# Tuning an antibody against an archaeal biotin carboxylation domain

Target (biotin carboxylation domain-containing protein, from Archaea): MTITQEEVKIRGHAIEVRINAENPWTLEPSPGRVWECIWPGGQGVRIDSHIHTGYDVPASFDSLLAKIIIWAPTRNGAIKKMIATLDEVILTGLDTLIPLHKKILNEEDFRNKEITIKYLEEHPKLITRGV

Starting antibody (H: heavy chain, L: light chain, each numbered sequentially): VH: QVQLTESGPGLVAPSQSLSITCTVSGFSLTRFTAHWVRQPPGKGLEWLVVIWAGGNAEYNSALKSRLSISKDNSKSQVFLKMNSLQTDDTAMYYCARIRSGGYWGQGTTLTVSS VL: DIELTQSPATLSVTPGDSVSLSCRASQSVYTQLHWYQQKSHESPRLLIKYASTLQSGIPSRFSGSGSGTDFTLSINSVETEDFGMYFCQQLQTPPLTFGGGTKLEIK

Predicted structure:
């Protein structure tokens, strides 16, 4: 089967959040040991992570623990599913950006382009242009 | 609902061993850490040990030579053993799920007395 | 071991007063700190998790702040049911030590 560029359609919306080991309010590194690590599952939920219970996280400014990728048919659906997924994550032993991501997603419920924390950090002007 | 319930012998003579059991419900010991904490009468709280989801343990170094923890995931039970009991081991013994949710049992009293 | 120093040891207040309880760690525990209330003959009750997050079911008059080595539990307009012992616990490095406690008592 051959698919041309015109026959390929982008369906739905994807959101990626990066779960860093940082204080969610000051953004300072939070070193520590992962004590409990429980990832949610479900359709349209992908978790890319190298960490496990007992993993020691060093103090560094970009200590990525996981990427959570959500797909849904609509943008609002993806945002709501991401919030629900973040609520189900159990990750203890250190501070993470999960509370910050939940706050941003609740305040950023727009018809703008697909938004991730990594995307916002790398391309702040693109977010402004999508307004 | 998350519940933890301790059971133990109540009264034990010096030099003998303590064996107490925590029975949990509402969560799986394969997913969460479980802790033991004690409190002597009228005194503060002393953390004793954690058993990790994978079954590894980490002990308070002050008591490590006398403590042993294990669990049976299929029975939802955590077991604490303490050897060579002395009168200053008299305390309320709690099991707890500390990091996620802050759930504590009601505790079981151990009295070490001749 | 990380020592937690709570002050004051005793706080005598009238219902309706607002109070702050201090917990100081001997080294940084980041935000890995819980606050508990314990009444006579009861198990500890989690009030504040991870320095500043109010536990579900706890009245909003309780709040927590701080990070690193200095932490504060605040009670806005103390009620008669709030009298009892208050403990902090650090969760950063085993042994997961507790502070010595602050007794909140009626004046």

Structures and binding effects here are all computed by models; nothing has been measured in a laboratory.

1. Two substitutions come together: H:Thr33 to Ala, in CDR-H1, and L:Tyr50 to Met, in CDR-L2. By the model's reckoning, this variant is a far weaker binder than the incumbent, the starting antibody, which stays in place. In the incumbent, H:Thr33 packs against the target's Glu36 and hydrogen-bonds to it through both side chain and backbone, while L:Tyr50 only grazes the target's Thr92. The model gives no reliable placement for the variant. Alanine has no hydroxyl to offer Glu36, which may be the main cost, though the pair was not separated.

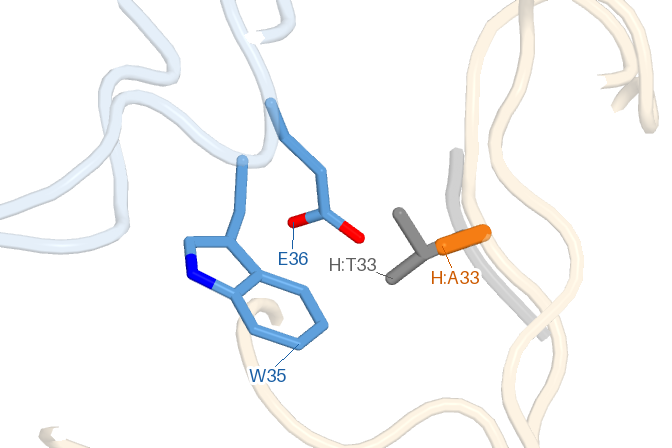
Close-up of H:Thr33 to Ala near the target's Trp35 and Glu36, with the old side chain in gray, the new one in orange, the target's residues in blue, and the variant laid onto the earlier design's pose. Throughout, dashed lines are the polar contacts of just the one model drawn; a bond that most other predictions lack is treated as absent in the text.

2. The next variant carries one substitution, L:Thr31 to Ser, in CDR-L1. So, this variant versus the incumbent: it is predicted to bind tighter, and it becomes the new incumbent. L:Thr31 hydrogen-bonds to the target's Asp95 and packs against it. L:Ser31 keeps a side-chain hydrogen bond to Asp95, adds one to the target's Asn23, and also bonds to Asp95 through its own backbone. Serine retains the hydroxyl but is smaller than threonine, which probably helps it fit among these polar neighbors.

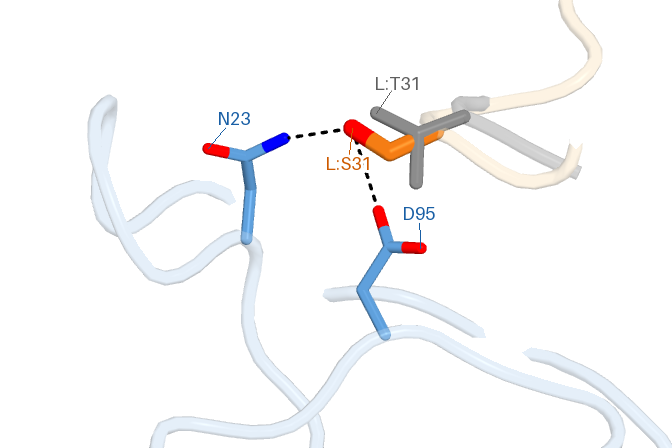
Close-up of L:Thr31 to Ser near the target's Asn23 and Asp95.

3. Three substitutions arrive at once: H:Phe32 to Asn in CDR-H1, H:Arg99 to Asp in CDR-H3, and L:Tyr30 to Phe in CDR-L1. Carrying them, the binder is predicted to form a far weaker interaction with the target than the incumbent does, so the incumbent stays. Before the change, H:Phe32 packs on the target's Glu36, Ile38 and Ile90, H:Arg99 on its Trp35 and Thr92, and L:Tyr30 on its Ser30 and Pro31. None of the replacements is placed with confidence. Polar asparagine is likely a poor partner for two isoleucines, but the three effects cannot be told apart.

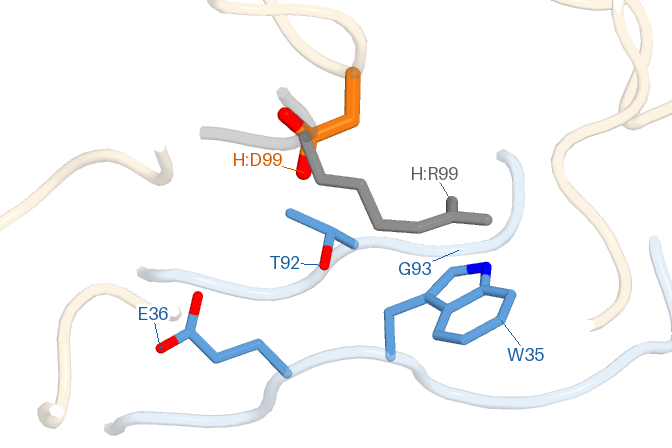
Close-up of H:Arg99 to Asp near the target's Trp35, Glu36, Thr92 and Gly93.

4. This variant combines H:His35 to Tyr in CDR-H1, L:Tyr30 to Asp in CDR-L1, and L:Pro94 to Leu in CDR-L3. In terms of binding the target, the trio presumably makes the binder far inferior to the incumbent, which is kept. H:His35 has only slight contact with the target's Trp35, whereas L:Pro94 packs firmly on that same tryptophan and L:Tyr30 covers the target's Ser30 and Pro31. The model cannot settle where the new side chains go. Aspartate lacks the aromatic ring that lies against Pro31, a plausible part of the loss.

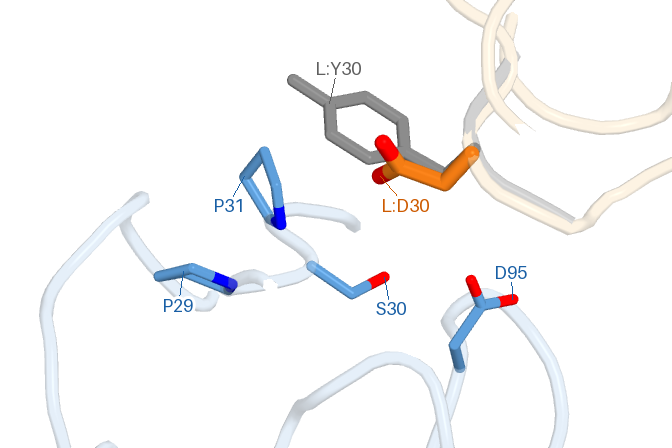
Close-up of L:Tyr30 to Asp near the target's Pro29, Ser30, Pro31 and Asp95, with the variant laid onto the earlier design's pose.

5. A single substitution follows in CDR-H1: H:Arg31 to Tyr. Here's the takeaway: predicted binding deteriorates sharply, and the incumbent holds its place. H:Arg31 packs on the target's Ile38, and H:Tyr31 does the same. The contacts therefore do not explain the size of the drop. Because nothing else changed, though, the predicted penalty belongs to tyrosine at this position.

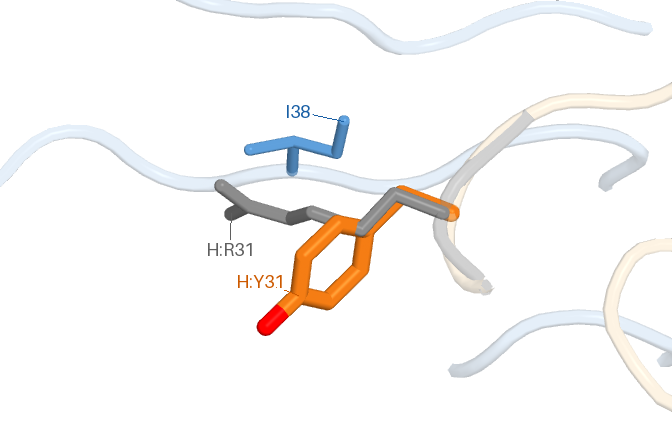
Close-up of H:Arg31 to Tyr near the target's Ile38.

6. Three heavy-chain substitutions are made together: H:Arg31 to Met in CDR-H1, H:Val50 to Phe in CDR-H2, and H:Ser100 to Pro in CDR-H3. It would seem that they leave predicted affinity for the target far lower, so the incumbent is unchanged. Beforehand, H:Arg31 rests on the target's Ile38, H:Val50 on its Trp35, and H:Ser100 hydrogen-bonds to its Glu36. The variant's own contacts cannot be read with any certainty. Proline has no hydroxyl to replace serine's, so the bond to Glu36 is a likely casualty, but blame cannot be assigned to one change.

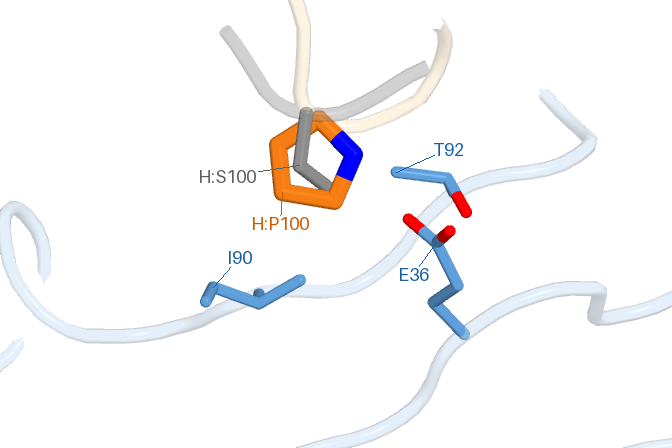
Close-up of H:Ser100 to Pro near the target's Glu36, Ile90 and Thr92, with the variant laid onto the earlier design's pose.

7. Two substitutions in CDR-L3 are paired: L:Thr93 to Asp and L:Leu96 to Phe. By the model's reckoning, this variant is a stronger binder than the incumbent, and it takes over that role. Position L:93 has no lasting contact with the target before or after. L:Phe96 packs on the target's Trp35, as L:Leu96 did. Elsewhere, H:Trp52 now reaches the target's Gly54, and H:Glu58 packs on Trp35 and forms a salt bridge with Arg33. An aromatic ring may suit Trp35 better than leucine does, but the pair's effects remain unseparated.

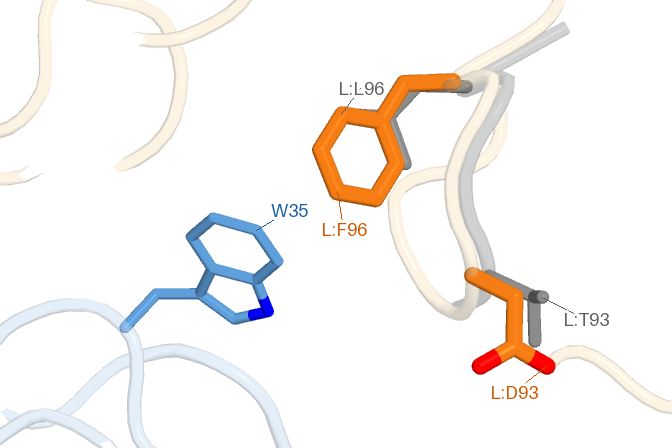
Close-up of L:Leu96 to Phe and L:Thr93 to Asp near the target's Trp35.

8. The next variant joins H:Phe32 to Leu in CDR-H1, H:Ser100 to Pro in CDR-H3, and L:Gln32 to Asp in CDR-L1. So, this variant versus the incumbent: it is predicted to bind far more weakly, and the incumbent remains. H:Phe32 packs on the target's Ile38 and Ile90; H:Ser100 bonds to its Glu36 and touches Ile90. L:Gln32 hydrogen-bonds to the target's Asp95 and to the backbone of its Leu94. The new arrangement is too uncertain to interpret. An aspartate facing Asp95 probably brings repulsion between like charges, one possible contributor among three.

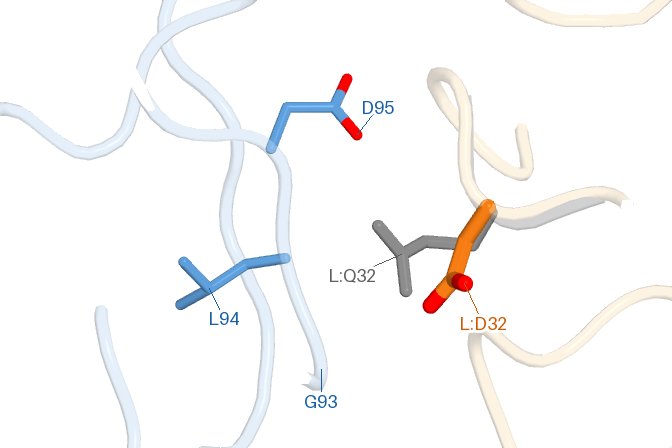
Close-up of L:Gln32 to Asp near the target's Gly93, Leu94 and Asp95, with the variant laid onto the earlier design's pose.

9. Two tyrosines are introduced, with H:Phe32 to Tyr in CDR-H1 and L:Ser31 to Tyr in CDR-L1. Carrying both, the binder is predicted to form an interaction far weaker than the incumbent's, and it is not carried forward. H:Phe32 sits against the target's Ile38 and Ile90, while L:Ser31 hydrogen-bonds to its Asn23 and Asp95. No dependable pose shows what the tyrosines do. The bulk of tyrosine is likely hard to accommodate where small serine sits, though H:Tyr32 may share the cost.

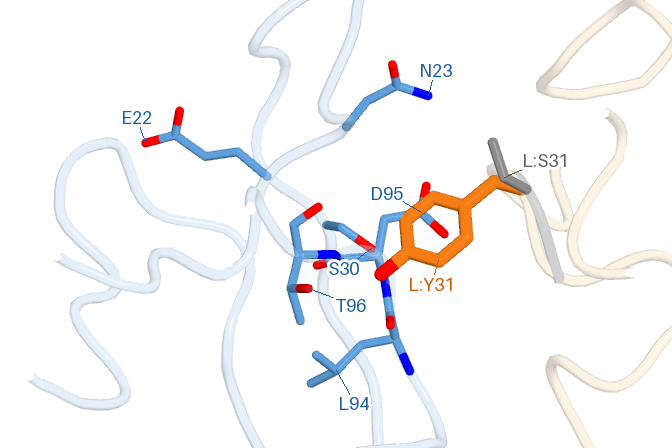
Close-up of L:Ser31 to Tyr near the target's Glu22, Asn23, Ser30, Leu94, Asp95 and Thr96, with the variant laid onto the earlier design's pose.

10. One substitution is made in CDR-H3: H:Arg99 to Tyr. In terms of binding the target, it presumably makes the binder far inferior to the incumbent, which stays. H:Tyr99 still packs on the target's Trp35, Glu36 and Thr92, and even gains a hydrogen bond to Trp35. Around it, however, H:Thr33 stops packing on Glu36, H:Glu58 on Trp35, and H:Ser100 on Ile90. Those losses may outweigh the local gain, but they are only a partial explanation for so large a predicted drop.

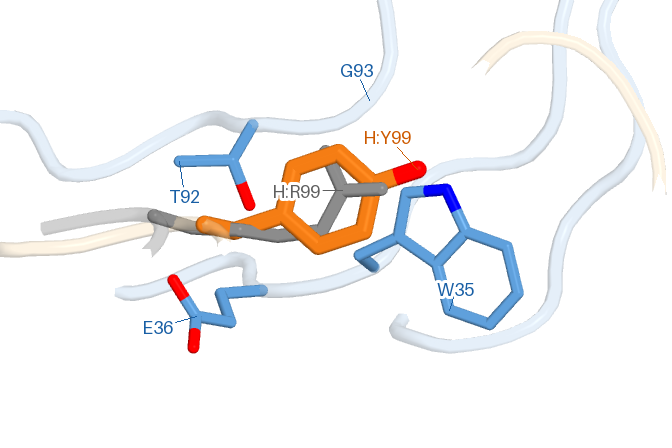
Close-up of H:Arg99 to Tyr near the target's Trp35, Glu36, Thr92 and Gly93.

11. This variant brings together H:Arg99 to Ser in CDR-H3 with L:Tyr30 to Pro and L:Ser31 to Pro in CDR-L1. Here's the takeaway: predicted binding deteriorates sharply, and the incumbent is retained. In the incumbent, H:Arg99 spreads over the target's Trp35, Glu36 and Thr92, L:Tyr30 covers its Ser30 and Pro31, and L:Ser31 bonds to its Asn23 and Asp95. The altered interface is not resolved with confidence. Serine is probably too small to cover what arginine covered, but the two prolines could matter as much.

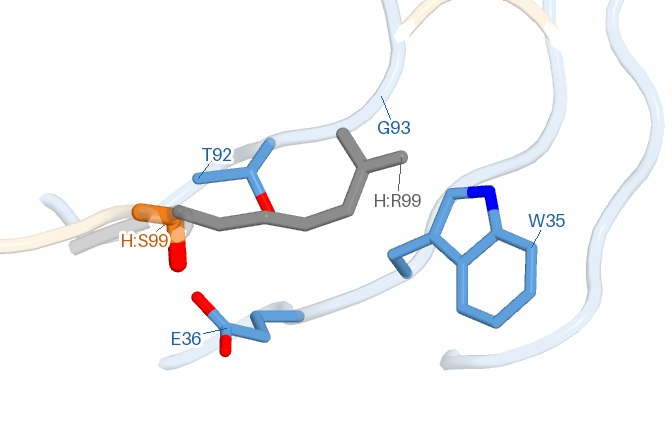
Close-up of H:Arg99 to Ser near the target's Trp35, Glu36, Thr92 and Gly93, with the variant laid onto the earlier design's pose.

12. Three heavy-chain substitutions are combined: H:Arg31 to Leu in CDR-H1, H:Trp52 to Leu in CDR-H2, and H:Arg99 to His in CDR-H3. It would seem that they leave predicted affinity for the target higher, and this variant becomes the incumbent. H:Leu31 still packs on the target's Ile38, a nonpolar match that may help. H:Leu52 keeps only Trp35 of the four target residues H:Trp52 touched, and H:His99 keeps Trp35 and Thr92 but leaves Glu36, which H:Phe32 now meets. H:Val50, H:Ser100 and L:Ser31 each lose a contact too. With fewer contacts overall, the tally does not explain the gain, nor does it show which substitution matters.

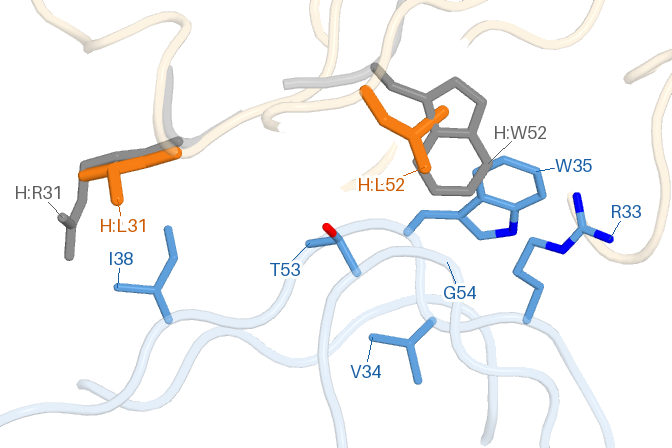
Close-up of H:Trp52 to Leu and H:Arg31 to Leu near the target's Arg33, Val34, Trp35, Ile38, Thr53 and Gly54.

13. A lone substitution is made in CDR-L2: L:Tyr50 to His. By the model's reckoning, this variant is about as good a binder as the incumbent, which is kept. L:Tyr50 only skims the target's Thr92, and L:His50 has no lasting contact at all. H:His99 picks up packing on the target's Glu36. A side chain this peripheral probably has little to lose.

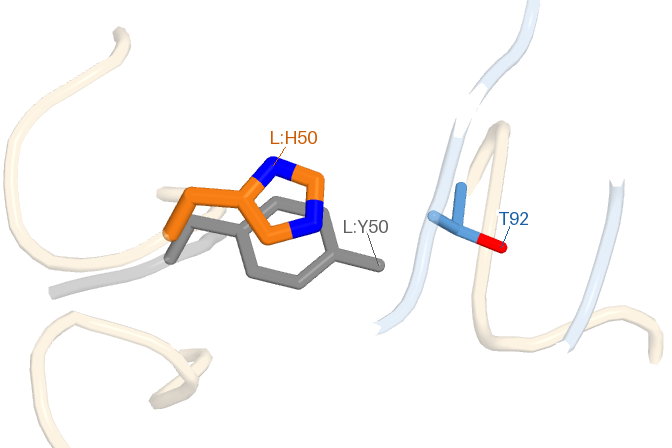
Close-up of L:Tyr50 to His near the target's Thr92.

14. The substitution here is L:Tyr30 to Trp, in CDR-L1. So, this variant versus the incumbent: they are predicted to bind about the same, and the incumbent stays. L:Tyr30 packs on the target's Pro31. L:Trp30 packs there and on Ser30, and its side chain hydrogen-bonds to the backbone of Pro29. Both residues are aromatic, which likely explains the easy exchange, although the added contacts bring no clear predicted benefit.

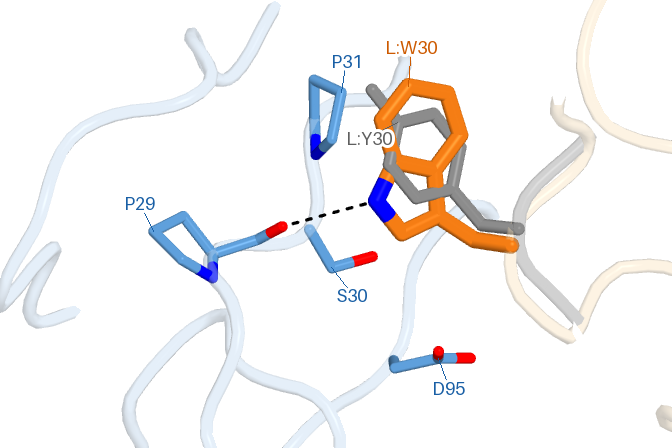
Close-up of L:Tyr30 to Trp near the target's Pro29, Ser30, Pro31 and Asp95.

15. Next comes L:Ser31 to Gly, also in CDR-L1. Carrying it, the binder is predicted to form an interaction that roughly matches the incumbent's, so no replacement is made. The side-chain hydrogen bond from L:Ser31 to the target's Asp95 disappears, but L:Gly31 bonds to Asp95 through its backbone. The side chain of L:Gln32 also gains a bond to the backbone of the target's Leu94. These new bonds plausibly compensate for the missing hydroxyl.

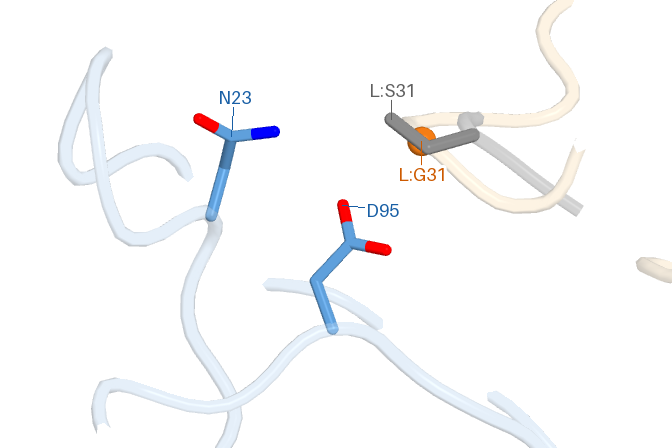
Close-up of L:Ser31 to Gly near the target's Asn23 and Asp95.

16. Two light-chain substitutions are joined: L:Tyr30 to Asn in CDR-L1 and L:Phe96 to Tyr in CDR-L3. In terms of binding the target, the pair presumably makes the binder far inferior to the incumbent, which remains. L:Asn30 merely brushes the target's Ser30, Pro31 and Asp95. L:Tyr96 still packs on the target's Trp35 and adds a hydrogen bond to it, but L:Pro94 no longer packs there. New hydrogen bonds from L:Ser31, L:Gln32 and L:Ser67 do not rescue the prediction. Losing the aromatic ring against Pro31 is a likely cost, yet the role of L:Tyr96 stays open.

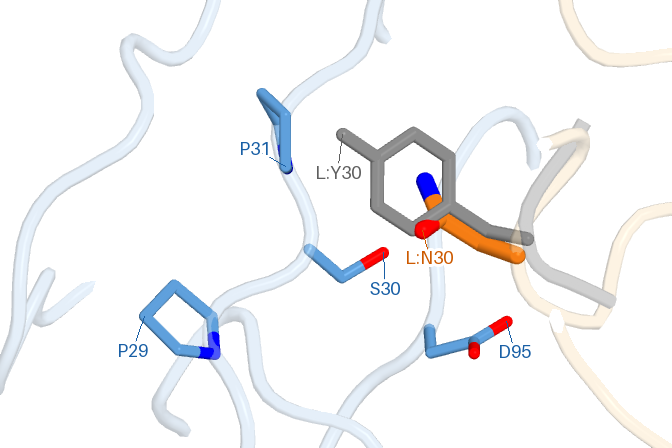
Close-up of L:Tyr30 to Asn near the target's Pro29, Ser30, Pro31 and Asp95.

17. A single substitution is made in CDR-H2: H:Val50 to Ile. Here's the takeaway: predicted binding holds about steady, and the incumbent is kept. H:Val50 has only light contact with the target's Trp35, while the slightly larger H:Ile50 packs on it. Both are nonpolar, so the swap is probably a gentle one.

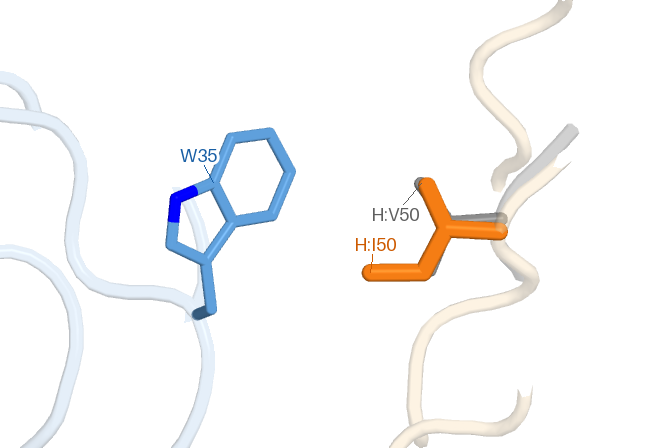
Close-up of H:Val50 to Ile near the target's Trp35.

The best design overall is the variant from paragraph 12, predicted to bind far more strongly than the starting antibody. It carries H:Arg31 to Leu, H:Trp52 to Leu, H:Arg99 to His, L:Thr31 to Ser, L:Thr93 to Asp and L:Leu96 to Phe.

Final antibody: VH: QVQLTESGPGLVAPSQSLSITCTVSGFSLTLFTAHWVRQPPGKGLEWLVVILAGGNAEYNSALKSRLSISKDNSKSQVFLKMNSLQTDDTAMYYCARIHSGGYWGQGTTLTVSS VL: DIELTQSPATLSVTPGDSVSLSCRASQSVYSQLHWYQQKSHESPRLLIKYASTLQSGIPSRFSGSGSGTDFTLSINSVETEDFGMYFCQQLQDPPFTFGGGTKLEIK

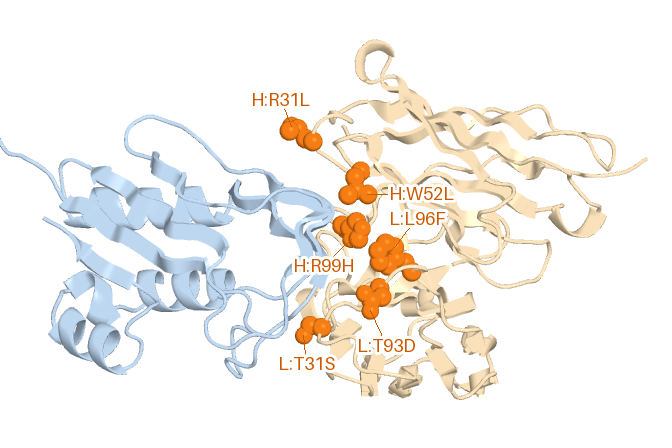
The whole final complex, with the target in pale blue, the binder in pale orange, and the side chains that differ from the start shown as orange spheres.

What does this target want from a binder? On the heavy chain, the predictions favor keeping H:Phe32 against the target's Ile38 and Ile90, and H:Thr33 and H:Ser100 as hydrogen-bonding partners for Glu36. Every replacement tried at these three positions fell far behind, though always in company. H:Glu58, never varied, pairs its negative charge with Arg33. At H:31, leucine belongs to a favored trio, while tyrosine alone is strongly disfavored. At H:99, histidine belongs to that same trio, and tyrosine alone again fares badly. H:50 accepts valine or isoleucine.

On the light chain, L:30 calls for a large aromatic residue over Pro31: tyrosine and tryptophan are predicted to be nearly equal, while phenylalanine was seen only in a losing set. L:31 should stay small, with serine favored over threonine and glycine tolerated. L:Gln32 serves Asp95 and Leu94, and an acidic replacement there is best avoided. L:Gln92, also never varied, bonds to the backbone of Pro31. L:Pro94 and L:Phe96 pack on Trp35, and phenylalanine's benefit was seen only alongside L:Asp93. L:50 appears to matter little, judging by histidine.

In short, the predictions favor nonpolar and aromatic packing around Trp35, Ile38 and Pro31, joined to precise polar contacts at Glu36, Arg33 and Asp95. They advise against proline at H:100, bulk at L:31, and new negative charge near Asp95, with the caution that most of these warnings come from substitutions tested together.